Designing a minibinder against Csac_2148

An aspartate offered its negative charge from a strand of the target, the UPF0102 protein Csac_2148 of Caldicellulosiruptor saccharolyticus. The starting design, a 79-residue helical minibinder, met that strand with its second and third helices. All structures and outcomes here were computed, and none was checked by experiment.

Target: MNKRELGNSGEEKAVEFLKKMGYEILHRNFRCKLGEVDIIAKEGNTIVFVEVKTRRSLKFGYPSEAITMTKQRHLKRVAEYFVQRQKAKNCMYRFDVVEVYMNVKNEVLDINLIKNAF

Starting binder: SEFERLMSKLRRLARRFRRAIKAGDLREARRVYRKLKRVYGQLQDEIVRNPEYRPYQRDVNRMWSRYIRMFLEYVEALQ

A model of the two together, with the target as the first chain:
Amino acid sequence: MNKRELGNSGEEKAVEFLKKMGYEILHRNFRCKLGEVDIIAKEGNTIVFVEVKTRRSLKFGYPSEAITMTKQRHLKRVAEYFVQRQKAKNCMYRFDVVEVYMNVKNEVLDINLIKNAF
Amino acid sequence: SEFERLMSKLRRLARRFRRAIKAGDLREARRVYRKLKRVYGQLQDEIVRNPEYRPYQRDVNRMWSRYIRMFLEYVEALQ
Repeated sequence: MNKRELGNSGEEKAVEFLKKMGYEILHRNFRCKLGEVDIIAKEGNTIVFVEVKTRRSLKFGYPSEAITMTKQRHLKRVAEYFVQRQKAKNCMYRFDVVEVYMNVKNEVLDINLIKNAF
Repeated sequence: SEFERLMSKLRRLARRFRRAIKAGDLREARRVYRKLKRVYGQLQDEIVRNPEYRPYQRDVNRMWSRYIRMFLEYVEALQ
């Protein structure tokens, strides 16, 4: 499975996980000129912008590696763009991270949700 | 408060978790890891509902990331 296929598989697992956690999925792979975000969802009255991090083999990476300040800035601008276009009233937003850990056989070992990641 | 209760529970589970890993007790380590994950989820919900705890969000996330790493490295080492 190549890097794109691994990322797509991880995103599908993240979507299923978020639905089980009570999130309503609004968009997948949202793109605009300011950037892109993997998942836009809703939890209650809060719009949640979700980044999915998929990792194979734990020996080369640790969970919850920080998203760079540059990436955070881009995601915040995308979020503001999205909220304004939706004309949502009383709508709060936040940024969550879903980490999907897979073994070498592409079996899911663990999925972790980190709310208010930044 | 509920936040303080959950933080205390997290600390107790963390000690139990470290002991299980040191003892090589995989069954216990898995059981405690699931409890840690549940308590972390409850802490997340408390912070979302109570803005006064928002300043603790980063530290709570860092603590949880450490326990994820400890468990997954332990399990991978057994393979």

Each round edited the incumbent, the best design so far, and was compared with it. Edits came in pairs, so individual explanations are inferences.

1. Tyrosine in place of Lys37 (helix 2) and glutamate in place of Arg69 (helix 3) were predicted to diminish binding greatly. The lysine had paired with target Asp110 and hydrogen-bonded to the Ile111 backbone, while the arginine had rested against target Tyr62. The variant could not be placed reliably, and tyrosine could not have supplied the lysine's charge.

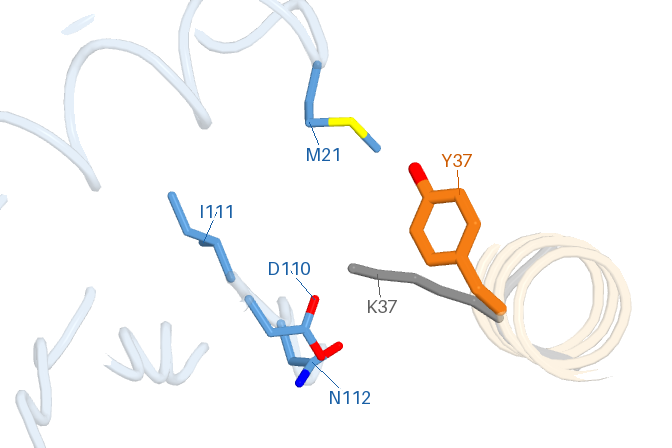
Tyrosine in place of Lys37, overlaid on the incumbent's pose near target Asp110 and Ile111, with the old side chain gray, the new orange and target residues blue. Dashes in these pictures mark polar contacts in a single prediction; the description keeps to bonds found in a majority of the models.

2. With glutamate in place of Arg69 and alanine in place of Leu72, both on helix 3, predicted binding was weaker. No trustworthy pose emerged. Leu72 had nestled against target Leu58 and Tyr101, which alanine was probably too short to cover.

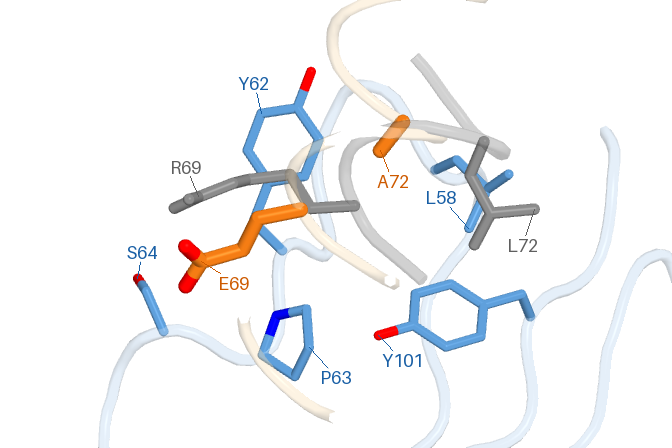
Alanine in place of Leu72 and glutamate in place of Arg69, near target Leu58, Tyr62 and Tyr101.

3. Aspartate in place of Gln44 (helix 2) and asparagine in place of Glu76 (helix 3) were expected to reduce affinity sharply. The originals had hydrogen-bonded to the target backbone at Leu113 and Leu58, respectively. Shorter side chains may have fallen out of reach, though the pose was too uncertain to tell.

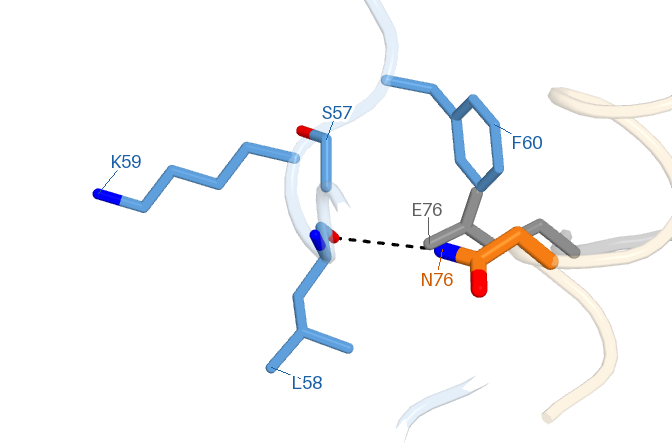
Asparagine in place of Glu76, near target Ser57 and Leu58.

4. Predicted binding was weaker with glycine in place of Asp45 (helix 2) and methionine in place of Arg54 (helix 3). The salt bridge from Asp45 to target Lys115 vanished, as did Arg54's contact with target Asn116. A new hydrogen bond from binder Arg69 to target Tyr62 apparently did not compensate.

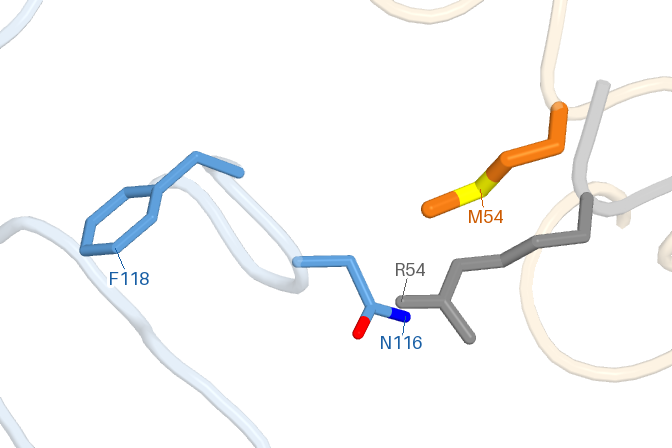
Methionine in place of Arg54, near target Asn116 and Phe118.

5. Glutamate in place of Tyr33 (helix 2) and glutamine in place of Arg69 were predicted to diminish binding severely. The complex was left ill-defined. Tyr33 had hydrogen-bonded to target Asp110, which glutamate would tend to repel, and Arg69's contact with target Tyr62 may also have mattered.

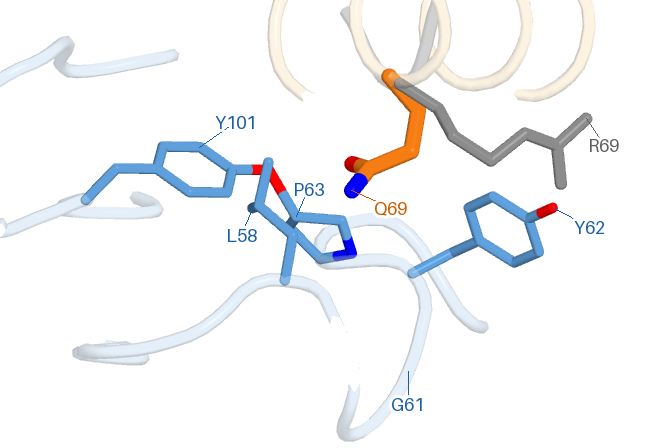
Glutamine in place of Arg69, near target Tyr62 and Pro63.

6. Arginine in place of Tyr40 (helix 2), with leucine in place of Arg54, was expected to reduce affinity. Tyr40 had only grazed target Leu113, Ile114 and Lys115, and Arg54 had leaned on Asn116. Without a dependable pose, the cause stayed unclear. None of the variants to this point was kept.

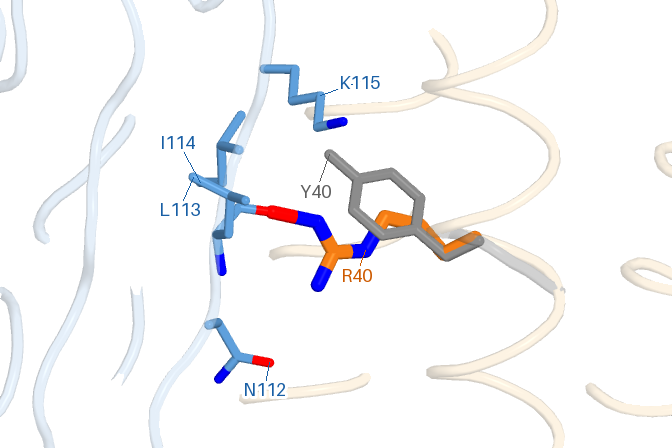
Arginine in place of Tyr40, near target Leu113, Ile114 and Lys115.

7. Tyrosine in place of Gly41 (helix 2) and arginine in place of Ile68 (helix 3) were predicted to boost binding. Where glycine had made no lasting contact, the ring lay against target Phe17, Met21 and Leu113, and the residue hydrogen-bonded to the Leu113 backbone. Arg68 traded isoleucine's contacts with target Pro63 and Tyr101 for salt bridges to Glu99 and Asp110, staying against Asn112. Covering a greasy patch and matching an acidic one both plausibly helped, and this design became the incumbent.

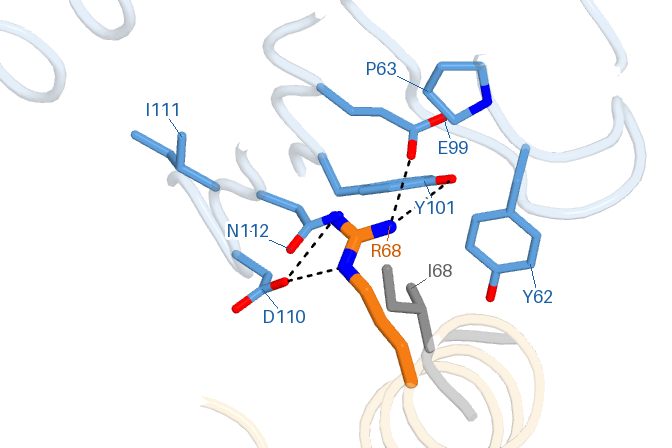
Arginine in place of Ile68, near target Glu99, Asp110 and Asn112.

8. With phenylalanine in place of Gln57 (helix 3) and glutamate in place of Arg68, predicted binding was weaker. The ring lay along target Lys115, Asn116 and Ala117 but forfeited glutamine's hydrogen bond to the Asn116 backbone. Glu68 set a negative charge beside target Glu99 and Asp110, probably turning attraction into repulsion. The incumbent stood.

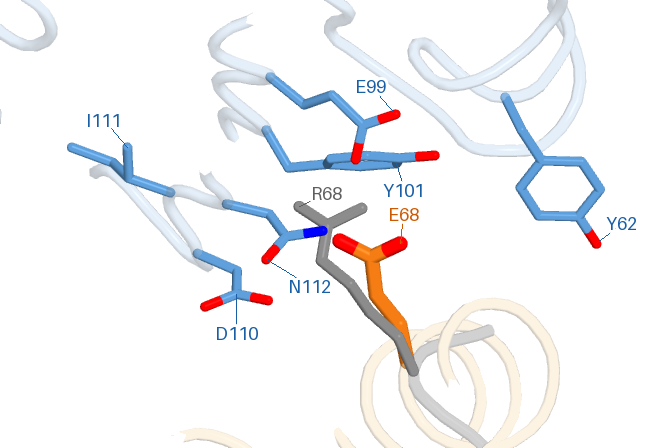
Glutamate in place of Arg68, near target Glu99 and Asp110.

9. Methionine in place of Arg38 (helix 2) and leucine in place of Asn61 (helix 3) were expected to enhance affinity. Neither residue at 38 engaged the target steadily. Asn61 had by now only skimmed target Ile114, whereas leucine settled against Tyr62, Pro63 and Ile114, a largely nonpolar surface likely to suit it. Binder Tyr40 also gained a hydrogen bond to the target's Leu113 backbone. Both edits were carried forward.

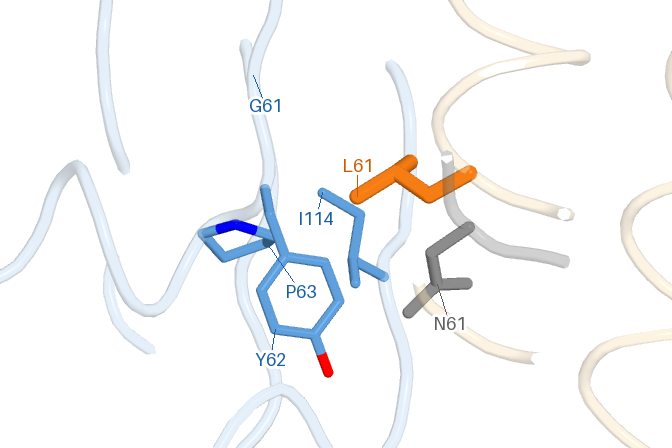
Leucine in place of Asn61, near target Tyr62, Pro63 and Ile114.

10. Phenylalanine in place of Tyr33 and arginine in place of Asp45 made predicted binding much weaker. Lacking a hydroxyl, Phe33 could not hydrogen-bond to target Asp110. Arg45 removed an awkward like-charge approach to target Glu43, but also the salt bridge to Lys115, and found no steady partner. The pair was dropped.

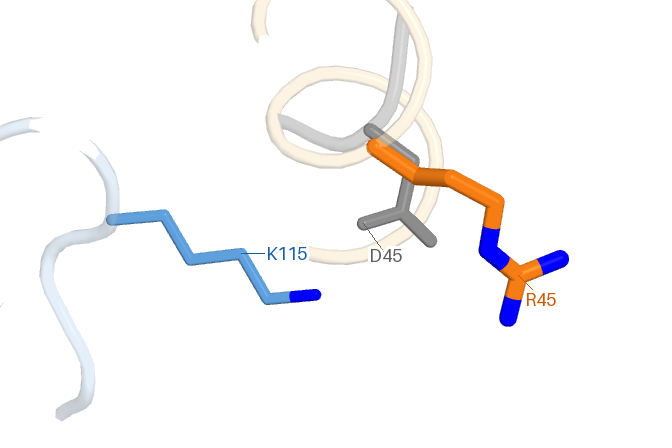
Arginine in place of Asp45, near target Lys115.

11. Alanine in place of Trp64 and valine in place of Tyr67, both on helix 3, were predicted to boost binding. Trp64's hydrogen bond to target Asn112 disappeared, and neither new residue held a contact, nor had Tyr67. Binder Tyr40 now touched and hydrogen-bonded to Asn112, perhaps using the vacated room, and Tyr33 pressed against Asp110. Losses elsewhere, including Arg68's bridge to Asp110, left the gain only partly explained. This became the incumbent.

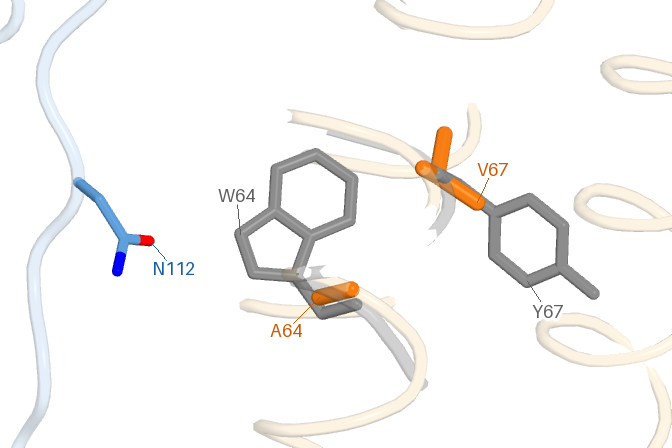
Alanine in place of Trp64 and valine in place of Tyr67, with target Asn112.

12. Glutamine in place of Arg16 (helix 1) and tyrosine in place of Phe71 (helix 3) left predicted binding essentially unchanged. Neither position held a steady target contact before or after, and the incumbent stayed.

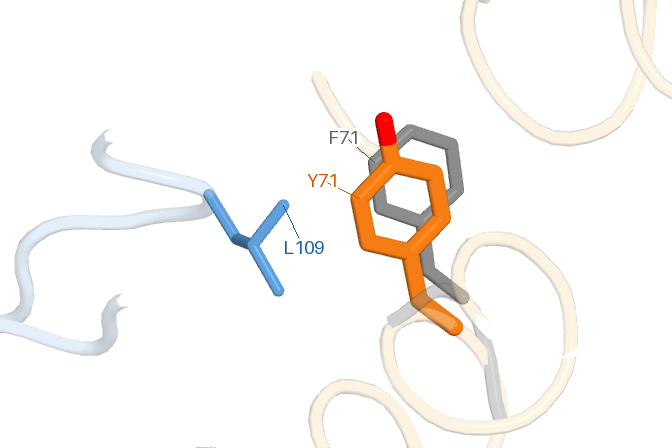
Tyrosine in place of Phe71, with target Leu109.

13. Tyrosine in place of Leu72 and phenylalanine in place of Glu76 were expected to reduce affinity. Leucine had fitted among target Phe60, Tyr101 and Leu109, but tyrosine kept only Phe60, suggesting a poorer shape match. Phe76 reached target Leu109 while giving up glutamate's hydrogen bond to Ser57. Neither edit was retained.

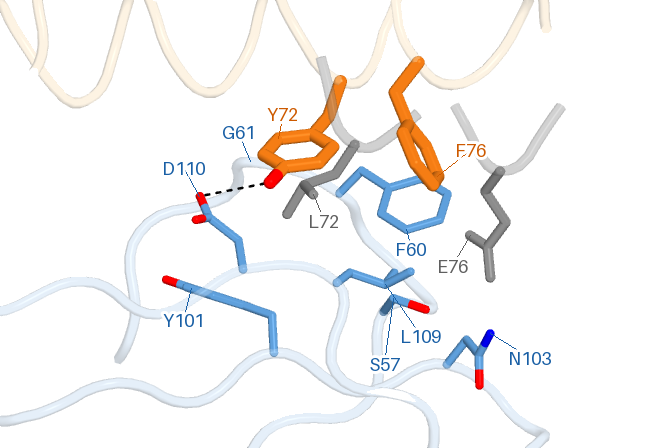
Tyrosine in place of Leu72 and phenylalanine in place of Glu76, near target Ser57, Phe60, Tyr101 and Leu109.

14. Predicted binding was far weaker with alanine in place of Leu72 and leucine in place of the terminal Gln79. Alanine touched only target Leu58, abandoning the Phe60, Tyr101 and Leu109 cluster, and Leu79 lost glutamine's hydrogen bond to target Asn103. Binder Arg68 also let go of target Asn112. Leucine seemed the better fit at 72, and the incumbent remained.

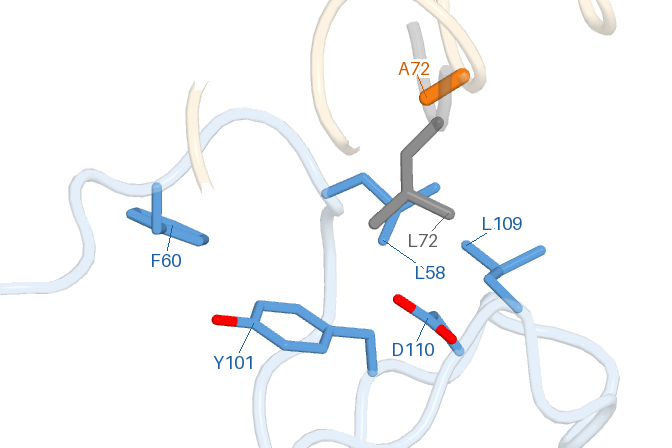
Alanine in place of Leu72, near target Leu58, Phe60, Tyr101 and Leu109.

15. Glycine in place of Lys37 and arginine in place of Gln44 were predicted to diminish binding steeply. No credible pose was found, and the pair was discarded. Glycine could not bridge to target Asp110, and arginine probably could not mimic glutamine's hydrogen bonds to the target's Leu113 and Lys115 backbone.

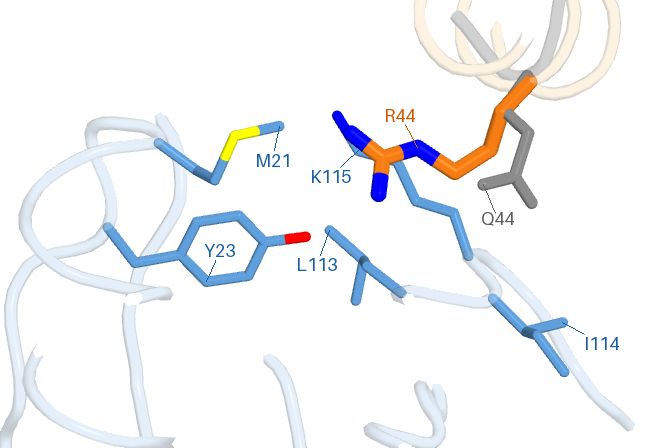
Arginine in place of Gln44, overlaid on the incumbent's pose near target Leu113, Ile114 and Lys115.

16. Isoleucine in place of Val48 (helix 2) and histidine in place of Gln57 were expected to enhance affinity. Valine had touched target Lys115, and the larger isoleucine also reached Arg94 and Asn116. That broader contact may have outweighed the loss of Gln57's hydrogen bond to the Lys115 backbone, since histidine only brushed the target. Binder Arg54 also parted from target Asn116. Both edits were kept.

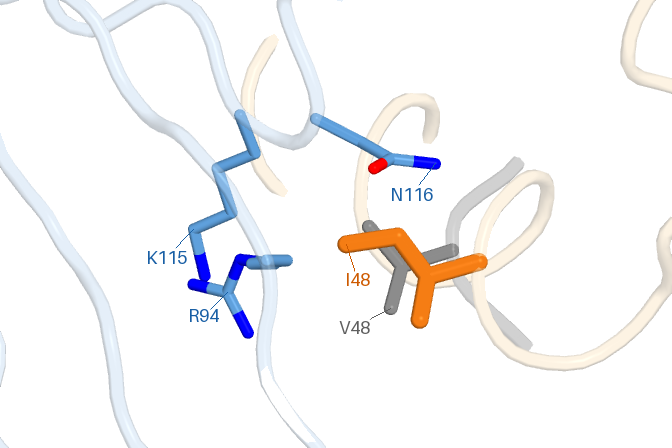
Isoleucine in place of Val48, near target Arg94, Lys115 and Asn116.

The round 16 design was the best overall, with a confidently modelled interface and far stronger predicted binding than the start. It carried Met38, Tyr41, Ile48, His57, Leu61, Ala64, Val67 and Arg68.

Final binder: SEFERLMSKLRRLARRFRRAIKAGDLREARRVYRKLKMVYYQLQDEIIRNPEYRPYHRDVLRMASRVRRMFLEYVEALQ

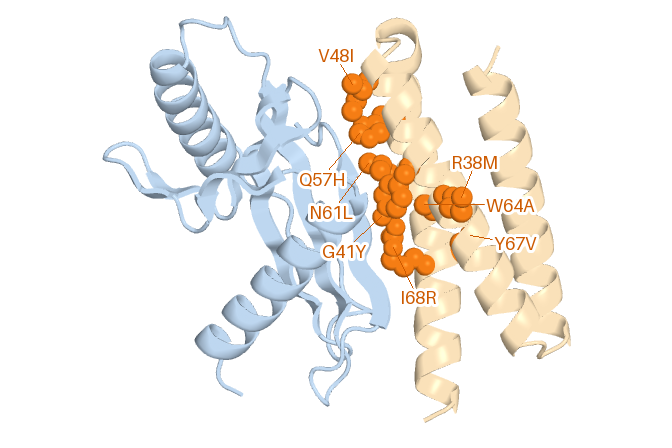
The final complex, with the target pale blue, the binder pale orange and side chains differing from the start as orange spheres.

The predictions favored a binder that followed the target strand from Leu109 to Lys115. Target Asp110 was best met by a hydroxyl at binder position 33 and positive charges at 37 and 68. Binder Tyr40, Tyr41 and Gln44 hydrogen-bonded to the strand's backbone, and Asp45 paired with target Lys115.

Alongside, the predictions favored nonpolar packing: the Tyr41 ring over target Phe17, Met21 and Leu113, isoleucine at 48 against Arg94, Lys115 and Asn116, leucine at 61 against Ile114, and leucine at 72 among Phe60, Tyr101 and Leu109. A small residue at 64 was compatible with Tyr40 reaching target Asn112. With the caveat that no edit was tested alone, they argued against acids at binder positions 33 or 68, against replacing Lys37, Gln44 or Asp45, and against shrinking or enlarging Leu72.